# Reading a minibinder interface through its mutations

The target is a mobile element protein from *Citrobacter freundii*.

Target sequence: MISLPDSTEIYIGVEPIHMNKSFDGLAALVSDVIEQNPLSGKLFVFRNRRKDKLKIFYWDRNGFVIWYKRLDKGRFKFPKSDALSYSITQEDLKLLLDGINLDKLKRFPELYYQAAL

Starting minibinder: NKDGNFPEDLEEELEHDGETFLFVWNSTEPNSFQVFRWDPKTGNGVYVYLLSEDDDEADLSPDQLVLFKFMKEIIEKH

Folding the sequences together gives this model.
């Protein structure tokens, strides 16, 4: 996996794709379905229906890159969503690529104290 | 059934000059293959070419021609 700037945004495409899509088909999904600019330098992550194959698609300065991973065992576990896409952090991407289920991670609650009125 | 030419998930590996390449079929006409520079130990790779059955051999580098001939073998085998 190529090292990326800390500020790089990452989007999950929720709908499964067939891995026979190349960069033209992936760019169309990014623009038409995710409604993002495929030239933005953001990472766009897709998996197949069986959840054992994954592509990462992005623009890198002067060309598109497709990174492809195929699992011998296990499945890529995307957080559940009703949306067509959603963003994740780079740390979450690393966990996802290791097969971690992000939905089962406990998070510190955001504390908000409303002042007595 | 199948799409008429290949299994839906057809992928084939070739070693050439110490490198491994993974060929992933596109379900298009004419037949074409995404080619990845592939690491079989880790199961990942990076896209390098799209090779089509209709590509003109005269336009291919010597390394690309090796890959193109392998693509033709995949097509003939299936």
């Amino acid at each position: 996996m190529i090292s990326l700037p800390d500020s790089t945004e990452i989007y999950i495409g929720v709908e499964p794709i067939h891995m026979n899509k190349s960069f033209d088909g992936l760019a169309a999904l990014v623009s038409d379905v995710i409604e993002q600019n495929p030239l933005s330098g953001k990472l766009f992550v897709f998996r197949n229906r069986r959840k054992d194959k994954l592509k990462i698609f992005y623009w890198d300065r002067n060309g598109f890159v497709i990174w492809y991973k195929r699992l011998d065992k296990g499945r890529f576990k995307f957080p559940k969503s009703d949306a067509l896409s959603y963003s994740i952090t780079q740390e979450d991407l690393k966990l996802l690529l290791d097969g971690i289920n992000l939905d089962k991670l406990k998070r510190f609650p955001e504390l908000y104290y409303q002042a007595a009125l | 059934n199948k799409d008429g030419n290949f299994p839906e998930d057809l992928e084939e590996e070739l070693e050439h000059d110490g490198e491994t390449f993974l060929f992933v079929w596109n379900s298009t006409e004419p037949n074409s293959f995404q080619v990845f520079r592939w690491d079989p130990k880790t199961g990942n790779g990076v896209y390098v070419y799209l090779l089509s059955e209709d590509d003109d051999e005269a336009d291919l580098s010597p390394d690309q021609l090796v890959l193109f001939k392998f693509m033709k073998e995949i097509i003939e085998k299936h």

Every structure and binding outcome here is a computational prediction, and none has been measured in an experiment.

## Around the target's Trp67 to Arg70 strand

What does E13K do to a binder whose Glu13 forms a salt bridge with the target's Arg70? Predicted binding is sharply reduced. The lysine puts a positive charge beside the arginine, probably turning attraction into repulsion. The starting design remains the baseline, the best design so far.

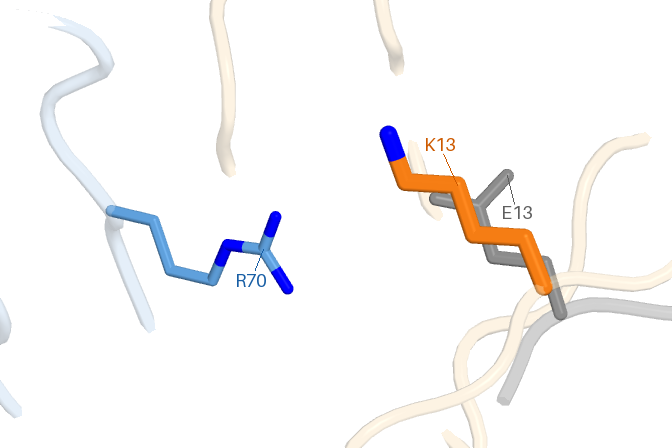
E13K beside target Arg70, with the old side chain in gray, the new one in orange and the target in blue. The close-ups each come from a single predicted structure, whose polar contacts are dashed; a bond that most other predictions lack is treated as absent in the text.

How does E11D/G45A fare? Binder Glu11 forms salt bridges with target Lys53 and Arg70 and a hydrogen bond with Tyr68, while binder Gly45 pairs its backbone with that tyrosine's. The variant ranks far lower and cannot be placed reliably on the target. Aspartate's shorter reach, alanine's extra methyl group or both could be responsible.

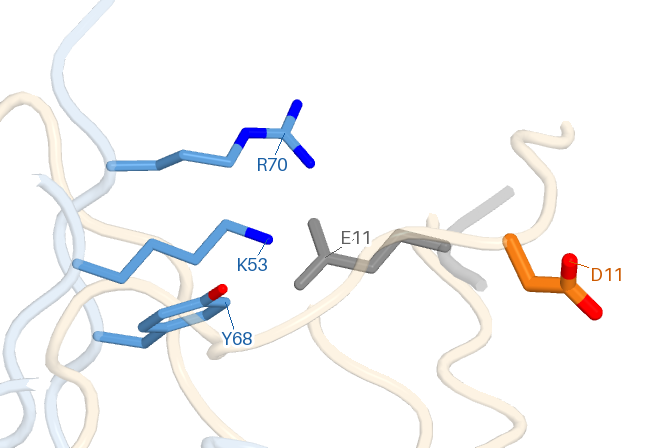
E11D with target Lys53, Tyr68 and Arg70, the variant overlaid on the baseline's pose.

What happens with N44W, where binder Asn44 rests against target Trp67 and Lys69? The predicted effect is negative. Yet the tryptophan keeps those neighbors and also reaches target Ile56, Tyr68 and Leu97, so the contacts do not explain the drop.

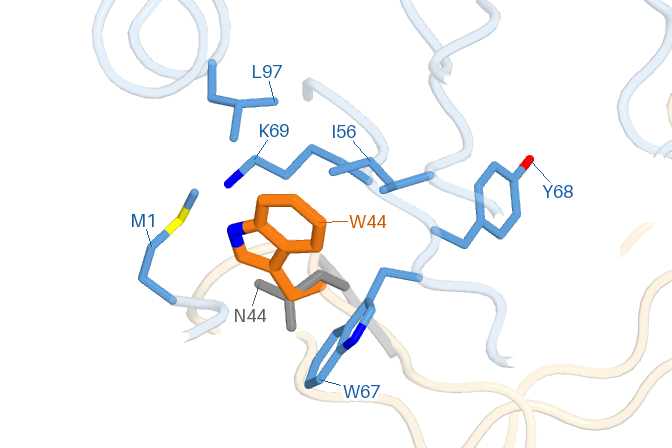
N44W among target Met1, Ile56, Trp67, Tyr68, Lys69 and Leu97.

What if E11Q neutralizes the binder glutamate that links target Lys53, Tyr68 and Arg70? Predicted binding is greatly reduced, and the binder's placement becomes uncertain. Glutamine is about the same size and can still form hydrogen bonds, which suggests that the negative charge is what matters.

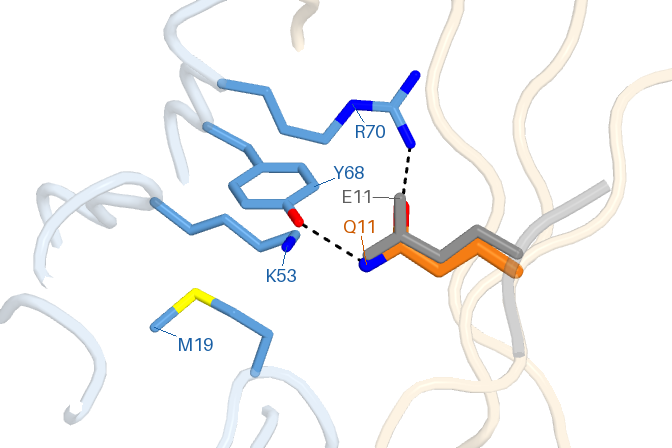
E11Q with target Met19, Lys53, Tyr68 and Arg70.

## From the target's Asn20 loop across to Arg70

How does the binder respond to W25P, given that its Trp25 only grazes target Asn20? This variant ranks higher and becomes the baseline. Proline lightly brushes target Met19 and Asn20, and binder Ser27 loses a hydrogen bond to the latter. The contacts offer no clear reason for the gain, though proline may favorably constrain the nearby backbone.

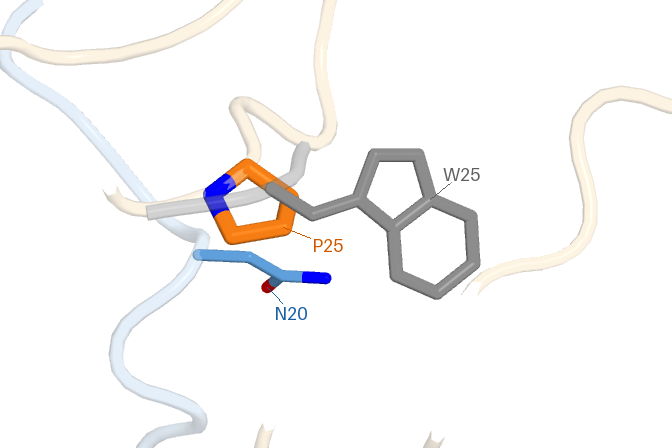
W25P next to target Asn20.

What does E13Y make of the binder position that forms a salt bridge with target Arg70? The predicted effect is strongly negative, leaving no dependable model of the complex. Neither a neutral ring nor the earlier lysine replaces Glu13, so the arginine seems to need an acidic partner here.

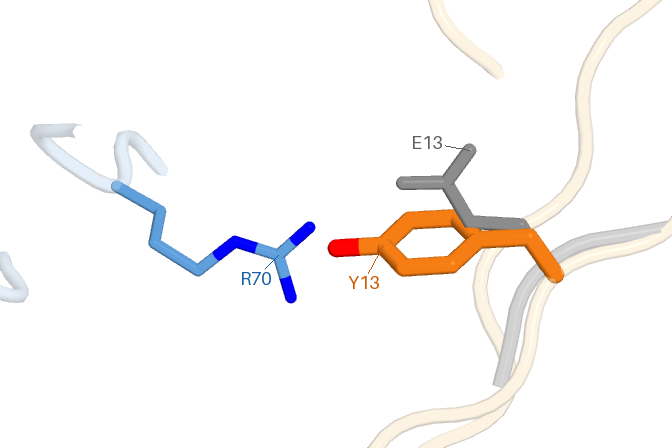
E13Y near target Arg70, the variant overlaid on the baseline's pose.

Where does D9E/L22R land? Binder Asp9 makes only faint contact with target His18 and Lys53, while binder Leu22 lies against target Tyr68. The pair ranks far lower, with no trustworthy pose to inspect. Trading a hydrophobic contact for a positive charge near a basic patch is a plausible cause, but neither mutation is tested alone.

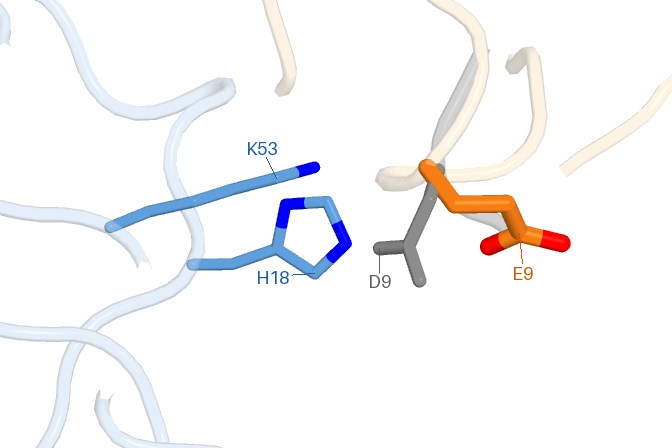
D9E with target His18 and Lys53, the variant superimposed on the baseline's pose.

## Along the paired strands

What comes of V24T/N44W? Binder Val24 now just skims target Met19, Asn20 and Tyr68, and binder Asn44 still sits against target Trp67 and Lys69. Predicted binding is reduced. Thr24 finds no lasting contact, Trp44 covers the same broad patch as before, and binder Phe36 loses touch with target Ile66. Both variants with Trp44 rank lower, which casts suspicion on it without clearing the threonine.

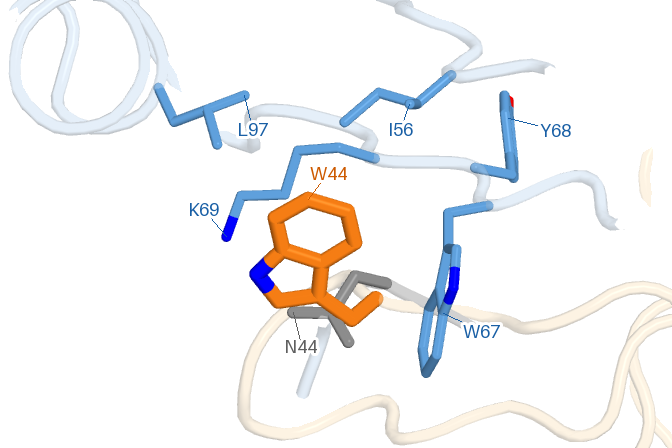
N44W with target Ile56, Trp67, Tyr68, Lys69 and Leu97.

What does G45A do by itself, where the binder's backbone hydrogen-bonds to that of target Tyr68? The predicted effect is strongly negative, and no reliable pose emerges. There may be no room for a methyl group, or the strand may need glycine's backbone freedom. This mutation could account for the E11D/G45A result, leaving aspartate's own effect unknown.

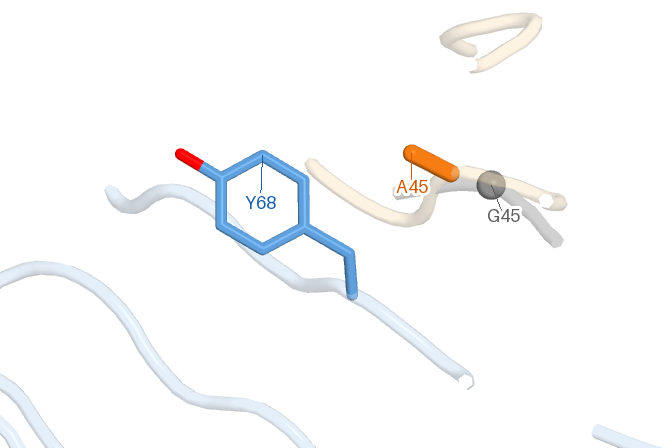
G45A beside target Tyr68.

And Y47V, further along the same strand? Binder Tyr47 leans on target Phe23 and Ile66 and pairs with the Ile66 backbone. Predicted binding is improved, so Y47V joins W25P in the baseline. Valine preserves those interactions, while binder Val46 now meets target Trp67 and binder Leu50 meets target Phe23. A compact, beta-branched residue suits a strand and may let its neighbors settle closer.

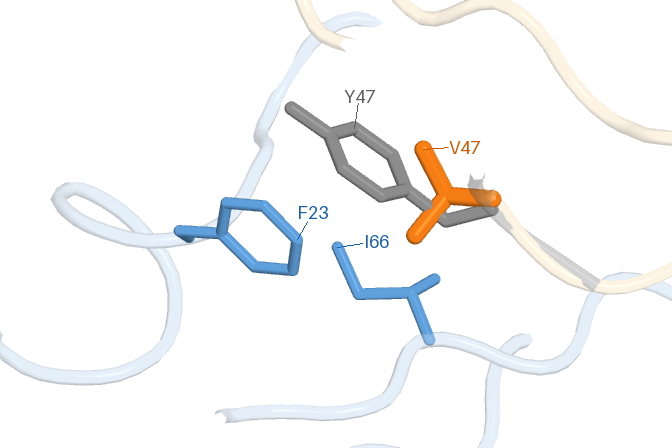
Y47V against target Phe23 and Ile66.

## The target's Ser22 region and basic patch

What follows from V24M/T28E? Binder Val24 has only glancing contact with target Met19, Asn20 and Tyr68, as does binder Thr28 with target Ser22 and Asp24. The predicted effect is positive, and both mutations enter the baseline.

Met24 fits against target Met19 and Tyr68. Glu28 hydrogen-bonds to the target's Ser22 side chain and to the backbone of Ser22, Asp24 and Gly25, where a helix begins. Exposed backbone NH groups at a helix start welcome a carboxylate, which may outweigh repulsion from Asp24. Either mutation, or both, could supply the gain.

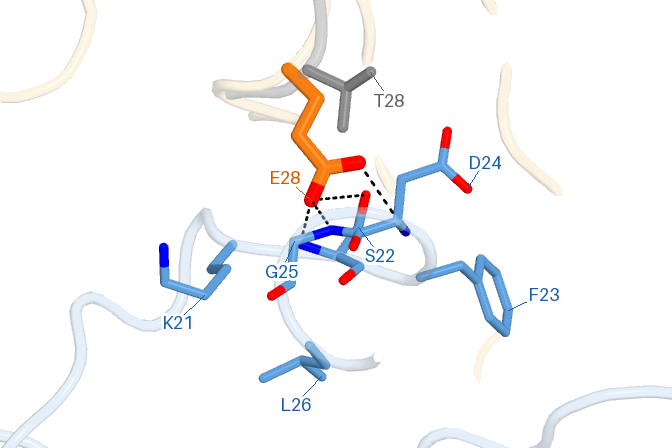
T28E beside the target stretch from Lys21 to Leu26.

How does E11K play out at the binder glutamate engaging target Lys53, Tyr68 and Arg70? The variant ranks far below the baseline. Lysine retains only a fleeting contact with Arg70, and binder Asp9 also loses a salt bridge to target Lys53. As with E11Q, the likely lesson is that this basic patch calls for negative charge.

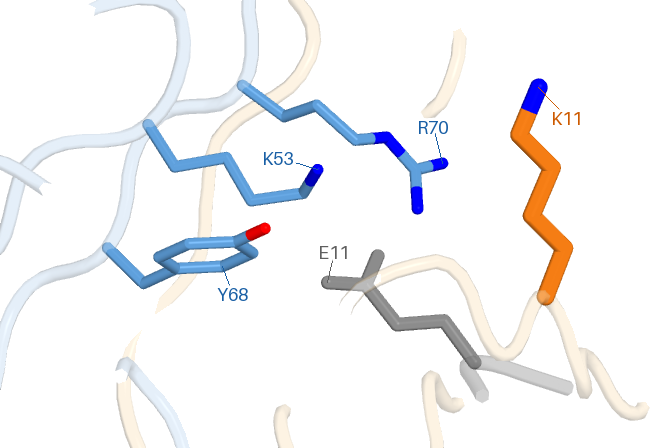
E11K with target Lys53, Tyr68 and Arg70.

What is the effect of N26M/Q34S? Binder Asn26 hydrogen-bonds to target Ser22, and binder Gln34 to target Lys55 and the backbone of Met19 and Asn20. Predicted binding is reduced. Met26 merely rests on Ser22, Ser34 scarcely reaches it, and binder Glu28 loses some of its hydrogen bonds too. The thinner polar network probably explains the drop, though the mutations' shares cannot be separated.

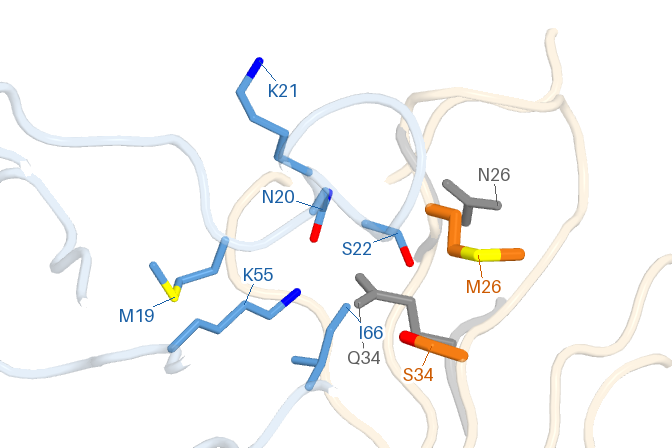
N26M/Q34S with target Met19, Asn20, Lys21, Ser22, Lys55 and Ile66.

## Near target Trp67 and Asn20, and the binder's N-terminus

What about K2S/V46W, where binder Lys2 has no persistent target contact and binder Val46 touches target Trp67? Predicted binding is essentially unchanged, and the baseline stays. Ser2 remains unengaged, while Trp46 adds target Met1 and Val65 to its Trp67 contact. Once more, a wider footprint does not translate into a higher rank.

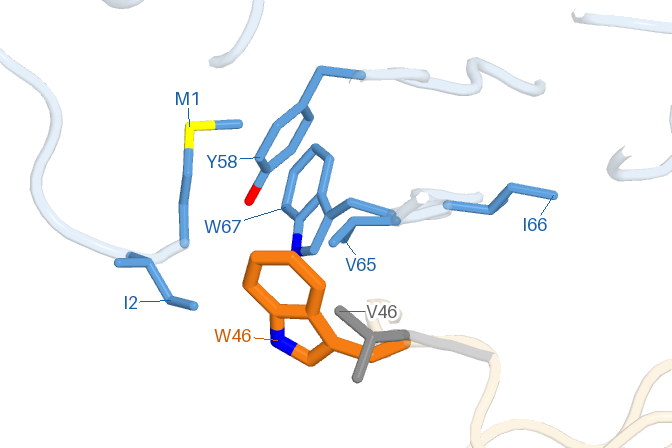
V46W among target Met1, Ile2, Tyr58, Val65, Ile66 and Trp67.

How does P25L compare, now that binder Pro25 sits against target Asn20? It ranks about level with the baseline, so proline is retained. Leucine makes the same contact, while binder Glu8 gains a backbone hydrogen bond to Asn20 and binder Asp9 loses its salt bridge to target Lys53. The earlier gain may therefore owe more to removing tryptophan than to proline's rigidity.

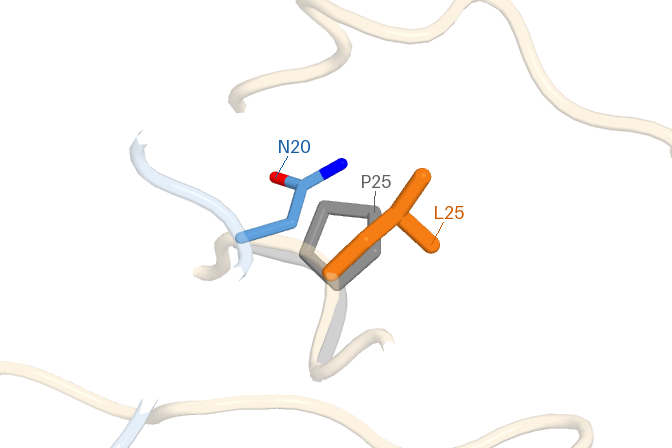
P25L next to target Asn20.

What does K2T do at binder Lys2, which has no steady partner on the target? The predicted effect is roughly neutral, and the mutation is not kept. Threonine finds no partner either, consistent with a position outside the interface.

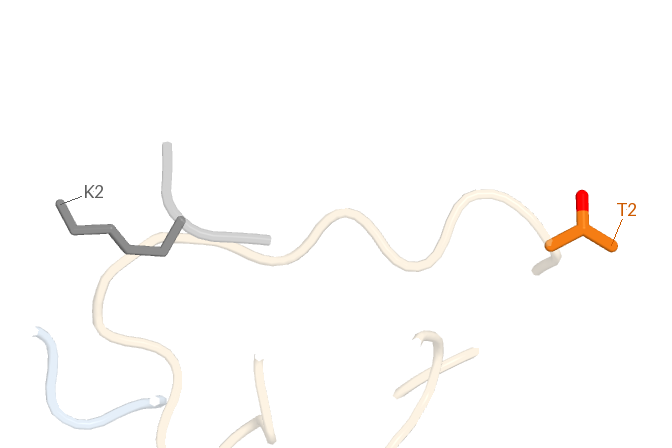
K2T with the baseline binder overlaid on the new pose and no target residue near enough to draw.

## What the target wants from a binder

The best design carries V24M/W25P/T28E/Y47V. It ranks far higher than the start, and its interface is predicted with confidence.

Its sequence: NKDGNFPEDLEEELEHDGETFLFMPNSEEPNSFQVFRWDPKTGNGVVVYLLSEDDDEADLSPDQLVLFKFMKEIIEKH

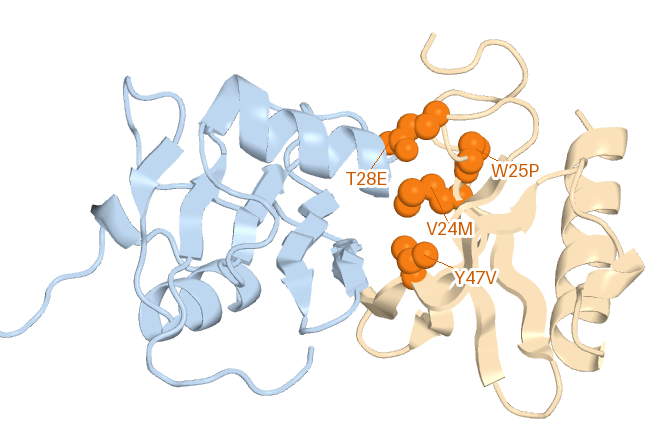
The whole complex, with the target in pale blue, the binder in pale orange and side chains that differ from the start as orange spheres.

The predictions most clearly favor glutamates at binder positions 11 and 13, the first facing target Lys53 and Arg70 and the second Arg70. They also favor a binder strand paired with the target backbone from Ile66 to Arg70, with glycine at 45, asparagine over tryptophan at 44, and valine over tyrosine at 47.

In the best model, binder Leu22, Met24, Phe36 and Trp38 give target Tyr68 a hydrophobic surface to lie against. Along the target's Met19 to Gly25 stretch, the favored design offers hydrogen bonds from binder Asn26, Glu28 and Gln34, with proline or leucine serving about equally at 25. Support for Leu22, Met24 and those polar residues comes from paired mutations, while Phe36 and Trp38 are untested.

The predictions argue against neutralizing or reversing the charges at binder positions 11 and 13, enlarging Gly45, or thinning the hydrogen bonds to the target's loop. They also give no reward for adding tryptophan at 44 or 46, even though it touches more of the target.